# A nanobody against the repressor TraM

Our target is the transcriptional repressor TraM from Phyllobacteriaceae: MSAQNPARDRPAPSAERSIASLLENLSEVERERLAVDVIRQNRRYLEHAQTLFERLRNSDGAIAVHGDAGRNDLRHEYHFALVNLSGHHQVVRAVIDALGYVPDVPDATSSGETAQGLN

Our starting binder is this nanobody: QVQLVESGGGLVQAGGSLRLSCAVSGRTSSLNAMGWFRQAPGKEREFVATIILLISITLYADSVKGRFTISRDTAKNMVFLQMNSLKIEDTALYYCAVSGSDRYPGVPEPSGYDYWGQGTQVTVSS

In silico complex, binder last:
């Protein structure tokens, strides 16, 4: 439950305040490390949604073969990915707001980097 | 209220390059993403590239990866599309688009974008 403060003009969303509370006792270094990881995860959500979008858009010439059921399943996967992406974007915003700046996160989209794998 | 003006289109031979520009004006403080779409005659509007503004992540359609580069000038509220190694199939009307912070995070669908420019024509000849 967020405390209401009339002197503040815009209350934060409930999820955003929850994330801010989790980060409250972390150092700036710890917040930055977390922000980097969250941004990397958001990139994976973005790429996943695009991959499904491309598959859905290209699932044409086999309409009679695959049938409507297979395309409906792919459409469901895509919408599920959009929901997750949209929700995760709010997580990214809350973490960046708590950190106060956007950290530099190396772009691995064109290099095929395997740094996503944690040991 | 956001307004977008594209420029830089034209006629170019296959293998050539063009740079598109989009000037974004109006209420820009709450934008979430800026991107480029294209539409060839008789086809649906197609995703090309986008920048997610909060975290400066770029995303490209598979058909343009390695050839096109999206970039922005934050101070001037401009977005650019550098198009290299152009192919005949790149011929289309190119649209700049932006989405607000209360909407989708700039997914590869036109429905995720709130404001659109009027388009700039790119024609690639053999």
């Amino acid at each position: 439950m967020s405390a209401q403060n009339p002197a503040r003009d815009r209350p934060a969303p409930s999820a955003e305040r929850s994330i801010a509370s989790l980060l409250e006792n972390l150092s700036e270094v710890e917040r930055e490390r977390l922000a980097v990881d969250v941004i990397r995860q958001n990139r994976r959500y973005l790429e996943h949604a695009q991959t499904l979008f491309e598959r859905l858009r290209n699932s044409d010439g086999a309409i009679a073969v695959h049938g409507d059921a297979g395309r409906n399943d792919l459409r469901h996967e895509y919408h599920f990915a959009l929901v997750n992406l949209s929700g995760h974007h709010q997580v990214v915003r809350a973490v960046i707001d708590a950190l106060g700046y956007v950290p530099d996160v190396p772009d691995a989209t064109s290099s095929g980097e395997t740094a996503q794998g944690l040991n | 209220q956001v307004q977008l003006v594209e420029s830089g289109g034209g006629l170019v031979q296959a293998g050539g390059s063009l740079r598109l520009s989009c000037a974004v004006s109006g209420r820009t403080s709450s934008l979430n993403a800026m991107g480029w779409f294209r539409q060839a005659p008789g086809k649906e509007r197609e995703f090309v590239a986008t920048i997610i503004l909060l975290i400066s992540i770029t995303l490209y359609a598979d058909s343009v990866k390695g050839r096109f580069t999206i970039s922005r000038d934050t101070a001037k509220n401009m977005v650019f599309l550098q198009m290299n190694s152009l192919k005949i199939e790149d011929t289309a009307l190119y649209y700049c688009a932006v989405s607000g912070s209360d909407r989708y995070p700039g997914v590869p669908e036109p429905s995720g974008y709130d404001y659109w420019g009027q388009g700039t024509q790119v024609t690639v000849s053999s």

The site is mostly helical. One stretch of TraM runs from Ile39 to Arg57 and another from Tyr78 to Ile96, with hydrophobic side chains set among polar and charged ones. The nanobody meets them mainly through its CDR2 and CDR3 loops. Numbering is sequential along each chain, with no antibody scheme. Every structure and outcome here is a computer prediction, untested by experiment.

## The CDR loops on the helices

We begin with serine in place of the binder's Asn32, which grazes TraM's His89 and Arg93, and methionine in place of Val107, which rests on TraM's Leu82. My read of the prediction is probably no real difference in affinity, so we keep the starting design. Ser32 makes no steady contact and Met107 only brushes Leu82. The binder shifts, and its Asp102 gains a salt bridge to TraM's Arg93, perhaps offsetting the lost packing.

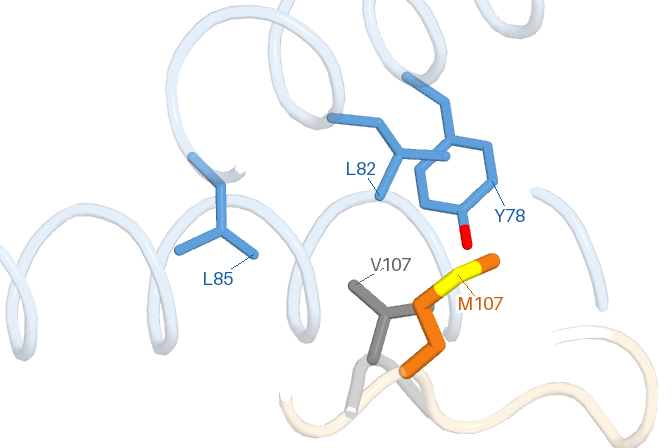
Methionine in place of Val107 near TraM's Tyr78, Leu82 and Leu85, with the old side chain gray, the new one orange and the target blue. Throughout, dashed lines are the polar contacts of just the one model drawn; the discussion ignores those that don't recur across predictions.

Next, in CDR2, glutamate replaces Leu54, which lies against TraM's His89, Val92 and Arg93, and alanine replaces Leu59, which touches TraM's Gln50. With these in place, the binder is predicted to fall far behind the best design so far. No reliable complex emerges. Burying a charge against Val92 could be costly, but so could trimming Leu59.

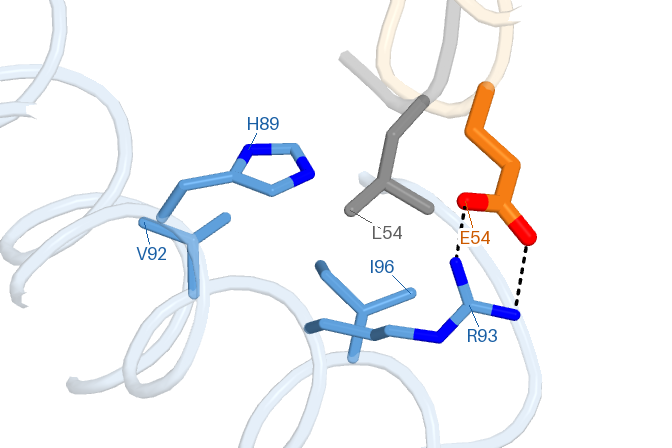
Glutamate in place of Leu54, with TraM's His89, Val92, Arg93 and Ile96.

Now take glutamine in place of Asn32, leucine in place of Ile55 and aspartate in place of Pro108. Ile55 sits against TraM's Ile39, Asn42 and Val92, and Pro108 against its Gln50 and Phe53. Once these are introduced, we expect a much weaker binder. The model cannot place it with confidence. A carboxylate facing Phe53 is one suspect among the three.

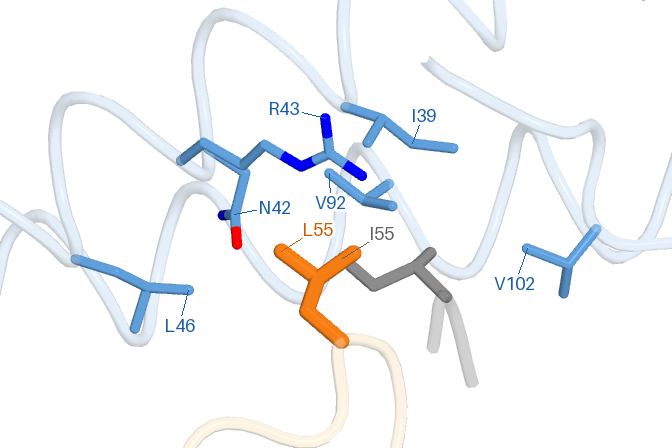
Leucine in place of Ile55, with TraM's Ile39, Asn42 and Val92 among its neighbors.

What about tyrosine alone in place of Val107, the CDR3 residue on TraM's Leu82? Under this substitution, the modelled interface becomes stronger, and we carry it forward. Tyr107 reaches TraM's Leu46 and Gln50, hydrogen bonding to the latter. The binder also resettles, so the backbone of its Ile55 and Ser56 bonds to TraM's Arg43. The gain may owe as much to this new seating as to the ring.

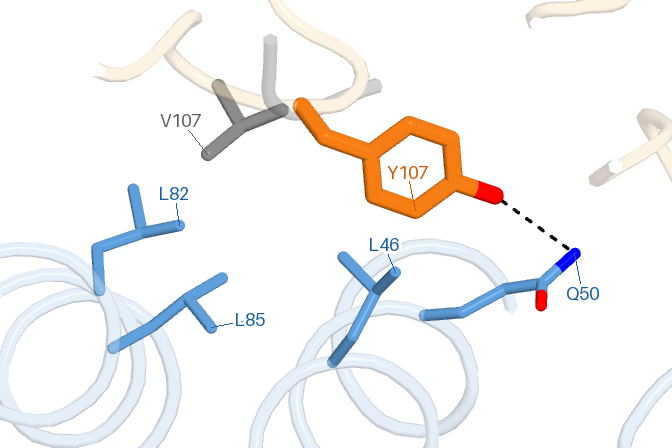
Tyrosine in place of Val107, with TraM's Leu46, Gln50, Leu82 and Leu85.

## CDR2 around Arg43 and Val92

The next variant has glycine in place of Asn32, valine in place of Leu54 and leucine in place of Ile57. At this point Asn32 skims TraM's His89, Leu54 covers its Val92, Arg93 and Ile96, and Ile57 leans on its Arg43. Against TraM, this is predicted to be a worse binder than the best design so far. Gly32 has no lasting contact, and Leu57 adds TraM's Leu46. The shorter Val54 loses Arg93, which may be the larger effect.

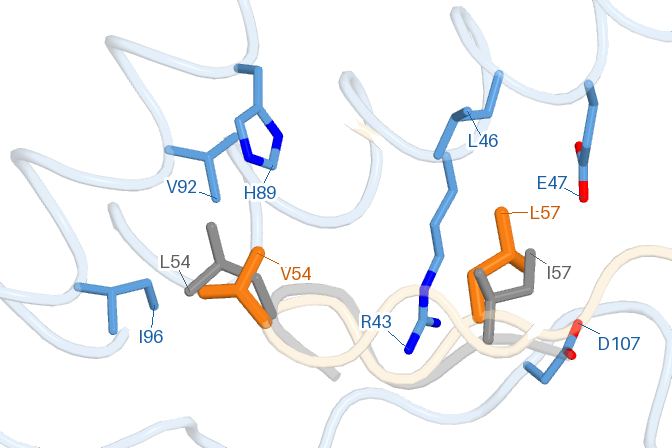
Valine in place of Leu54 and leucine in place of Ile57, with TraM's Arg43, Leu46, Val92 and Ile96.

Now valine replaces Ile55, which contacts TraM's Ile39, Asn42 and Arg43, and threonine replaces Ile57, beside Arg43. The computed outcome is an improvement, and both substitutions stay. The smaller residues keep the same partners while the binder shifts. In CDR3, Pro105 gains TraM's Ser86, Glu109 packs against its Tyr78 again, and Asp102 makes a backbone hydrogen bond with its His89. Less bulk in CDR2 may let CDR3 settle.

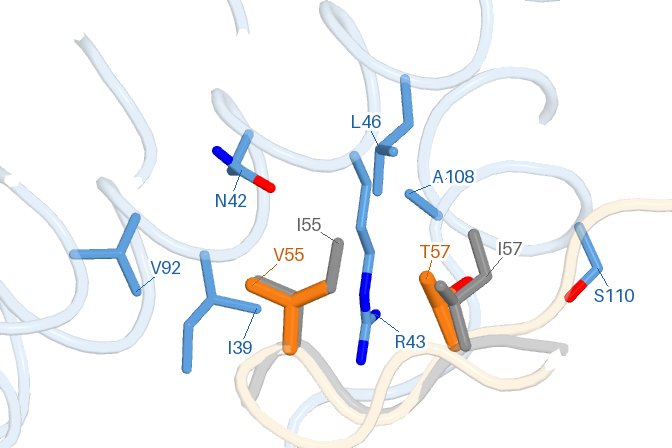
Valine in place of Ile55 and threonine in place of Ile57, with TraM's Ile39, Asn42 and Arg43.

## CDR3 and its neighbors, from Phe53 to His89

Consider serine in place of Arg103, which sits near TraM's like-charged Arg93, with aspartate in place of Pro108, on TraM's Gln50 and Phe53. My read here is a large predicted loss in affinity. No dependable pose is found, despite the removal of a possible repulsion. Both variants carrying Asp108 end this way, suggesting that Phe53 wants a nonpolar partner, though neither isolates that substitution.

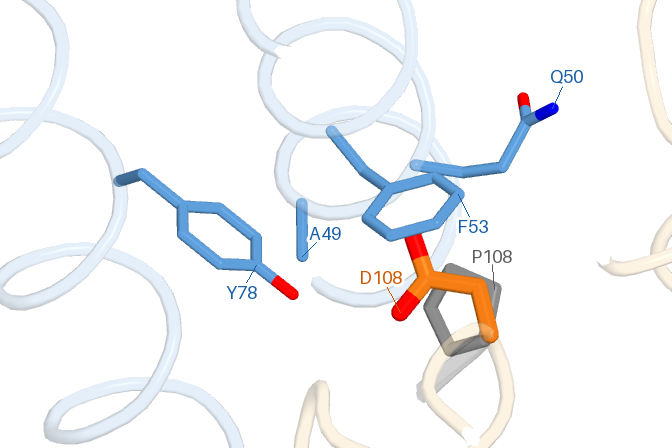
Aspartate in place of Pro108 near TraM's Gln50 and Phe53, with the variant laid onto the earlier design's pose.

Then comes isoleucine in place of Pro105, which nestles against TraM's Leu85, Ser86 and His89. With it in place, the binder is predicted to underperform the best design so far. Ile105 keeps only His89, and the binder's Asp102 loses its bond to that histidine. Proline restricts the backbone, so it probably helps shape this loop.

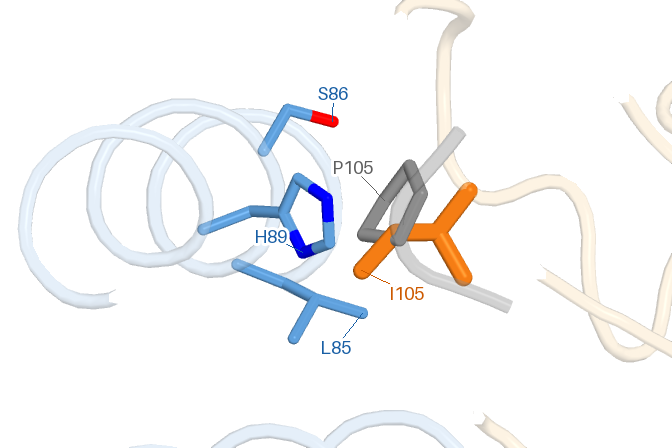
Isoleucine in place of Pro105, with TraM's Leu85, Ser86 and His89.

Here phenylalanine replaces both Leu54, on TraM's patch from His89 to Ile96, and Leu59, on its Leu46. Leucine also replaces Gly106, which just grazes Leu46. Once these go in, the binder is expected to be far weaker. Phe59 adds TraM's Gln50 and Leu106 finds its Leu82, but Phe54 loses Val92. The binder moves, giving up Ser56 and Thr57 contacts with TraM's Arg43 and a framework salt bridge to TraM's Arg57. The combined bulk probably unseats it.

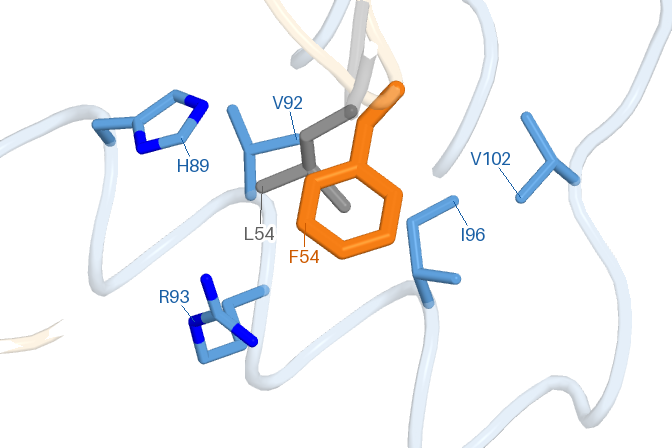
Phenylalanine in place of Leu54, with TraM's His89, Val92, Arg93 and Ile96.

Next is leucine in place of Asn32, at the edge of TraM's His89, and tyrosine in place of Glu109, which lies against TraM's Phe53 and hydrogen bonds to its Tyr78. Under this pair, the predicted interface becomes much weaker. The model offers no trustworthy arrangement to inspect. Losing the bond to Tyr78 may matter, but Leu32 could also be responsible.

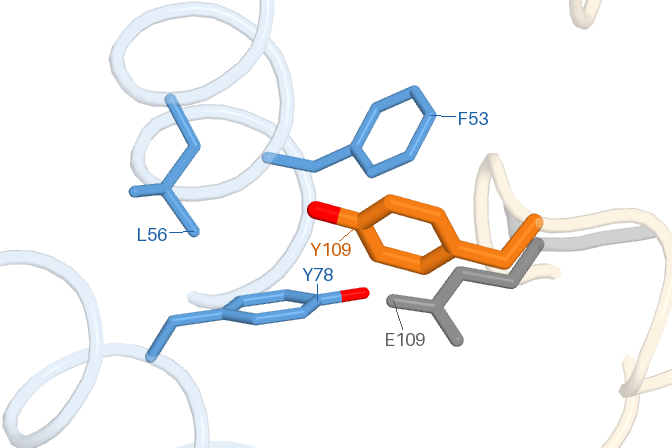
Tyrosine in place of Glu109 near TraM's Phe53 and Tyr78, with the variant laid onto the earlier design's pose.

## Both loops across the helical face

We try tryptophan in place of Leu54, over TraM's Val92 and its neighbors, and tyrosine in place of Ser56, whose backbone bonds to TraM's Arg43. This variant is computed to bind far worse than the best design so far. Trp54 misses Val92, as phenylalanine does, and Tyr56 trades the Arg43 bond for contact with TraM's Val102. The binder shifts and its Glu109 leaves TraM's Phe53. Two large rings may simply not fit here.

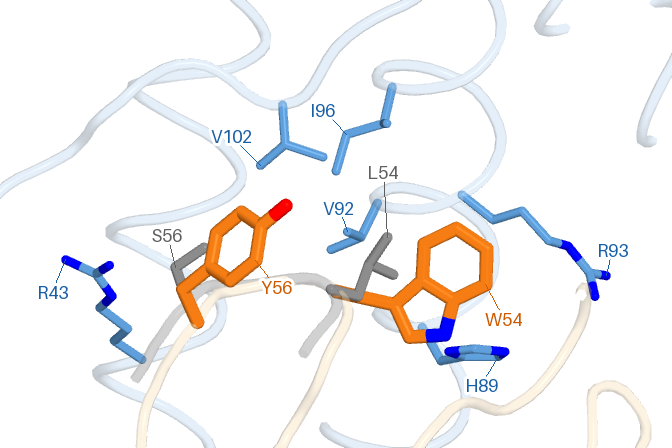
Tryptophan in place of Leu54 and tyrosine in place of Ser56, with TraM's Arg43, Val92 and Val102.

Now we have glutamate in place of Leu54, glutamine in place of Val55 and tryptophan in place of Pro105. The old residues cover TraM's Val92, Ile39 and Leu85 areas, respectively. The predicted outcome is a heavy loss, with no credible docking. Polar groups on hydrophobic patches and an altered CDR3 shape could each contribute.

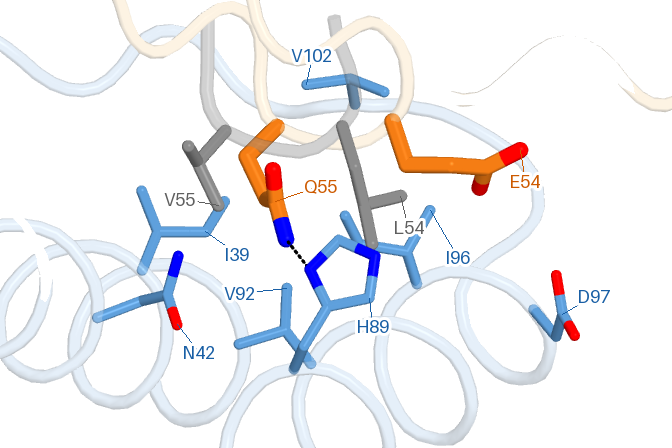
Glutamine in place of Val55 and glutamate in place of Leu54, with TraM's Ile39, Asn42, Val92 and Ile96.

Within CDR3, glycine replaces Tyr104, leucine replaces Pro105 and serine replaces Glu109. Tyr104 brushes TraM's His89, Pro105 sits on its Leu85, Ser86 and His89, and Glu109 holds its Phe53 and Tyr78. I read the prediction as a steep drop in affinity. Gly104 has no steady partner, Leu105 only skims Ser86, and Ser109 only skims Phe53. The loop seems to lose its grip at several points.

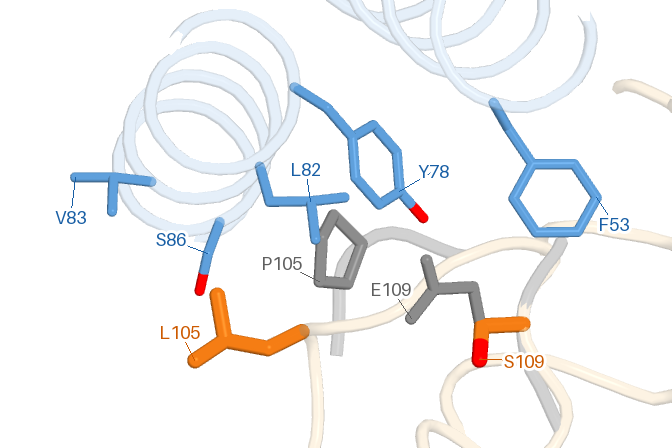
Leucine in place of Pro105 and serine in place of Glu109, with TraM's Phe53, Tyr78 and Ser86, and the old binder laid onto the new pose.

Take tyrosine in place of Thr57, proline in place of Tyr107 and phenylalanine in place of Pro108. Thr57 touches TraM's Arg43, Tyr107 now rests on its Leu82, and Pro108 meets its Gln50 and Phe53. With these in place, the binder is predicted to outperform the best design so far, and we keep all three. Tyr57 lies along TraM's Arg43, Glu47 and Asp107, hydrogen bonding to Glu47. Phe108 covers TraM's Ala49, Gln50 and Phe53. Pro107 makes only light contact, and as the binder shifts, Tyr104 takes over TraM's Leu85 from Pro105. The new rings plausibly supply the gain, but we cannot divide the credit.

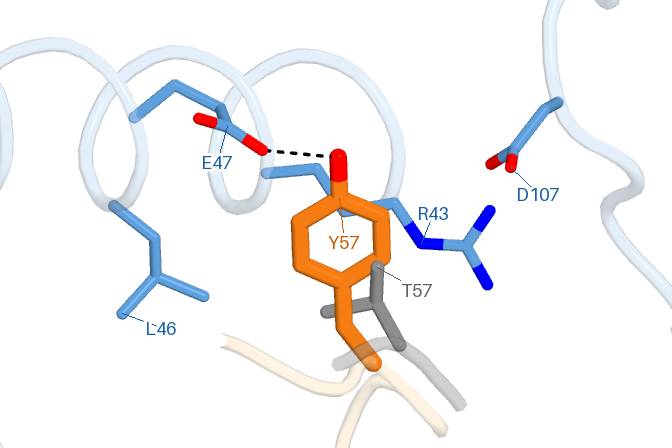
Tyrosine in place of Thr57, with TraM's Arg43, Leu46, Glu47 and Asp107.

Then alanine replaces Gly106, which now brushes TraM's Leu82. Once it is introduced, the binder is predicted to be neither tighter nor weaker, so glycine stays. Ala106 touches Leu82 just as lightly, and although the binder's Glu109 gains packing on TraM's Tyr78, the methyl group apparently adds little.

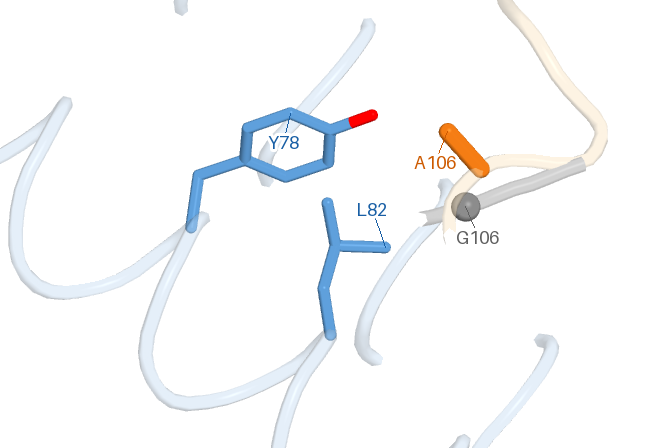
Alanine in place of Gly106, with TraM's Tyr78 and Leu82.

## The whole interface

The best design overall carries Val55, Tyr57, Pro107 and Phe108. Its interface is modelled with confidence, and it is predicted to bind far better than the start.

Here is its sequence: QVQLVESGGGLVQAGGSLRLSCAVSGRTSSLNAMGWFRQAPGKEREFVATIILLVSYTLYADSVKGRFTISRDTAKNMVFLQMNSLKIEDTALYYCAVSGSDRYPGPFEPSGYDYWGQGTQVTVSS

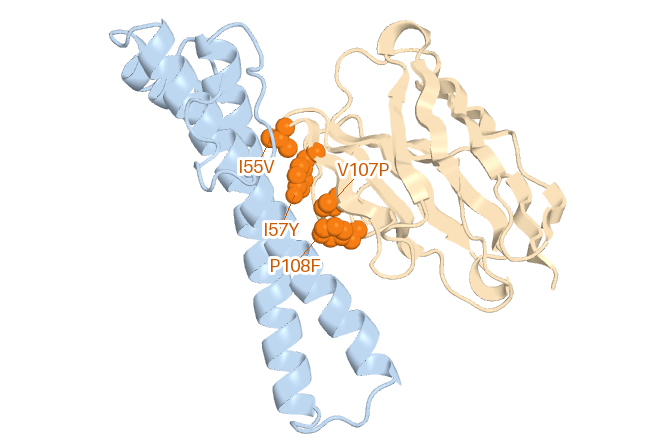
The final complex, with TraM pale blue, the binder pale orange and the side chains that differ from the start as orange spheres.

So what does TraM want? In CDR2, the predictions favor leucine at 54 over the target's Val92 and Ile96, and a compact hydrophobe at 55 by its Ile39, with the backbone bonded to its Arg43. Tyrosine at 57 suits the charged rim around the target's Glu47, while Ile52 and Leu59 cover its Leu46. In CDR3, they favor proline at 105, a nonpolar ring at 108 against the target's Phe53, and glutamate at 109 bonded to its Tyr78. Position 107 accepts quite different side chains, depending on its neighbors.

The predictions disfavor charge at binder positions 54 and 108, large rings at 54, and replacing Pro105 or Glu109. Of those warnings, only the one about Pro105 rests on a substitution made alone.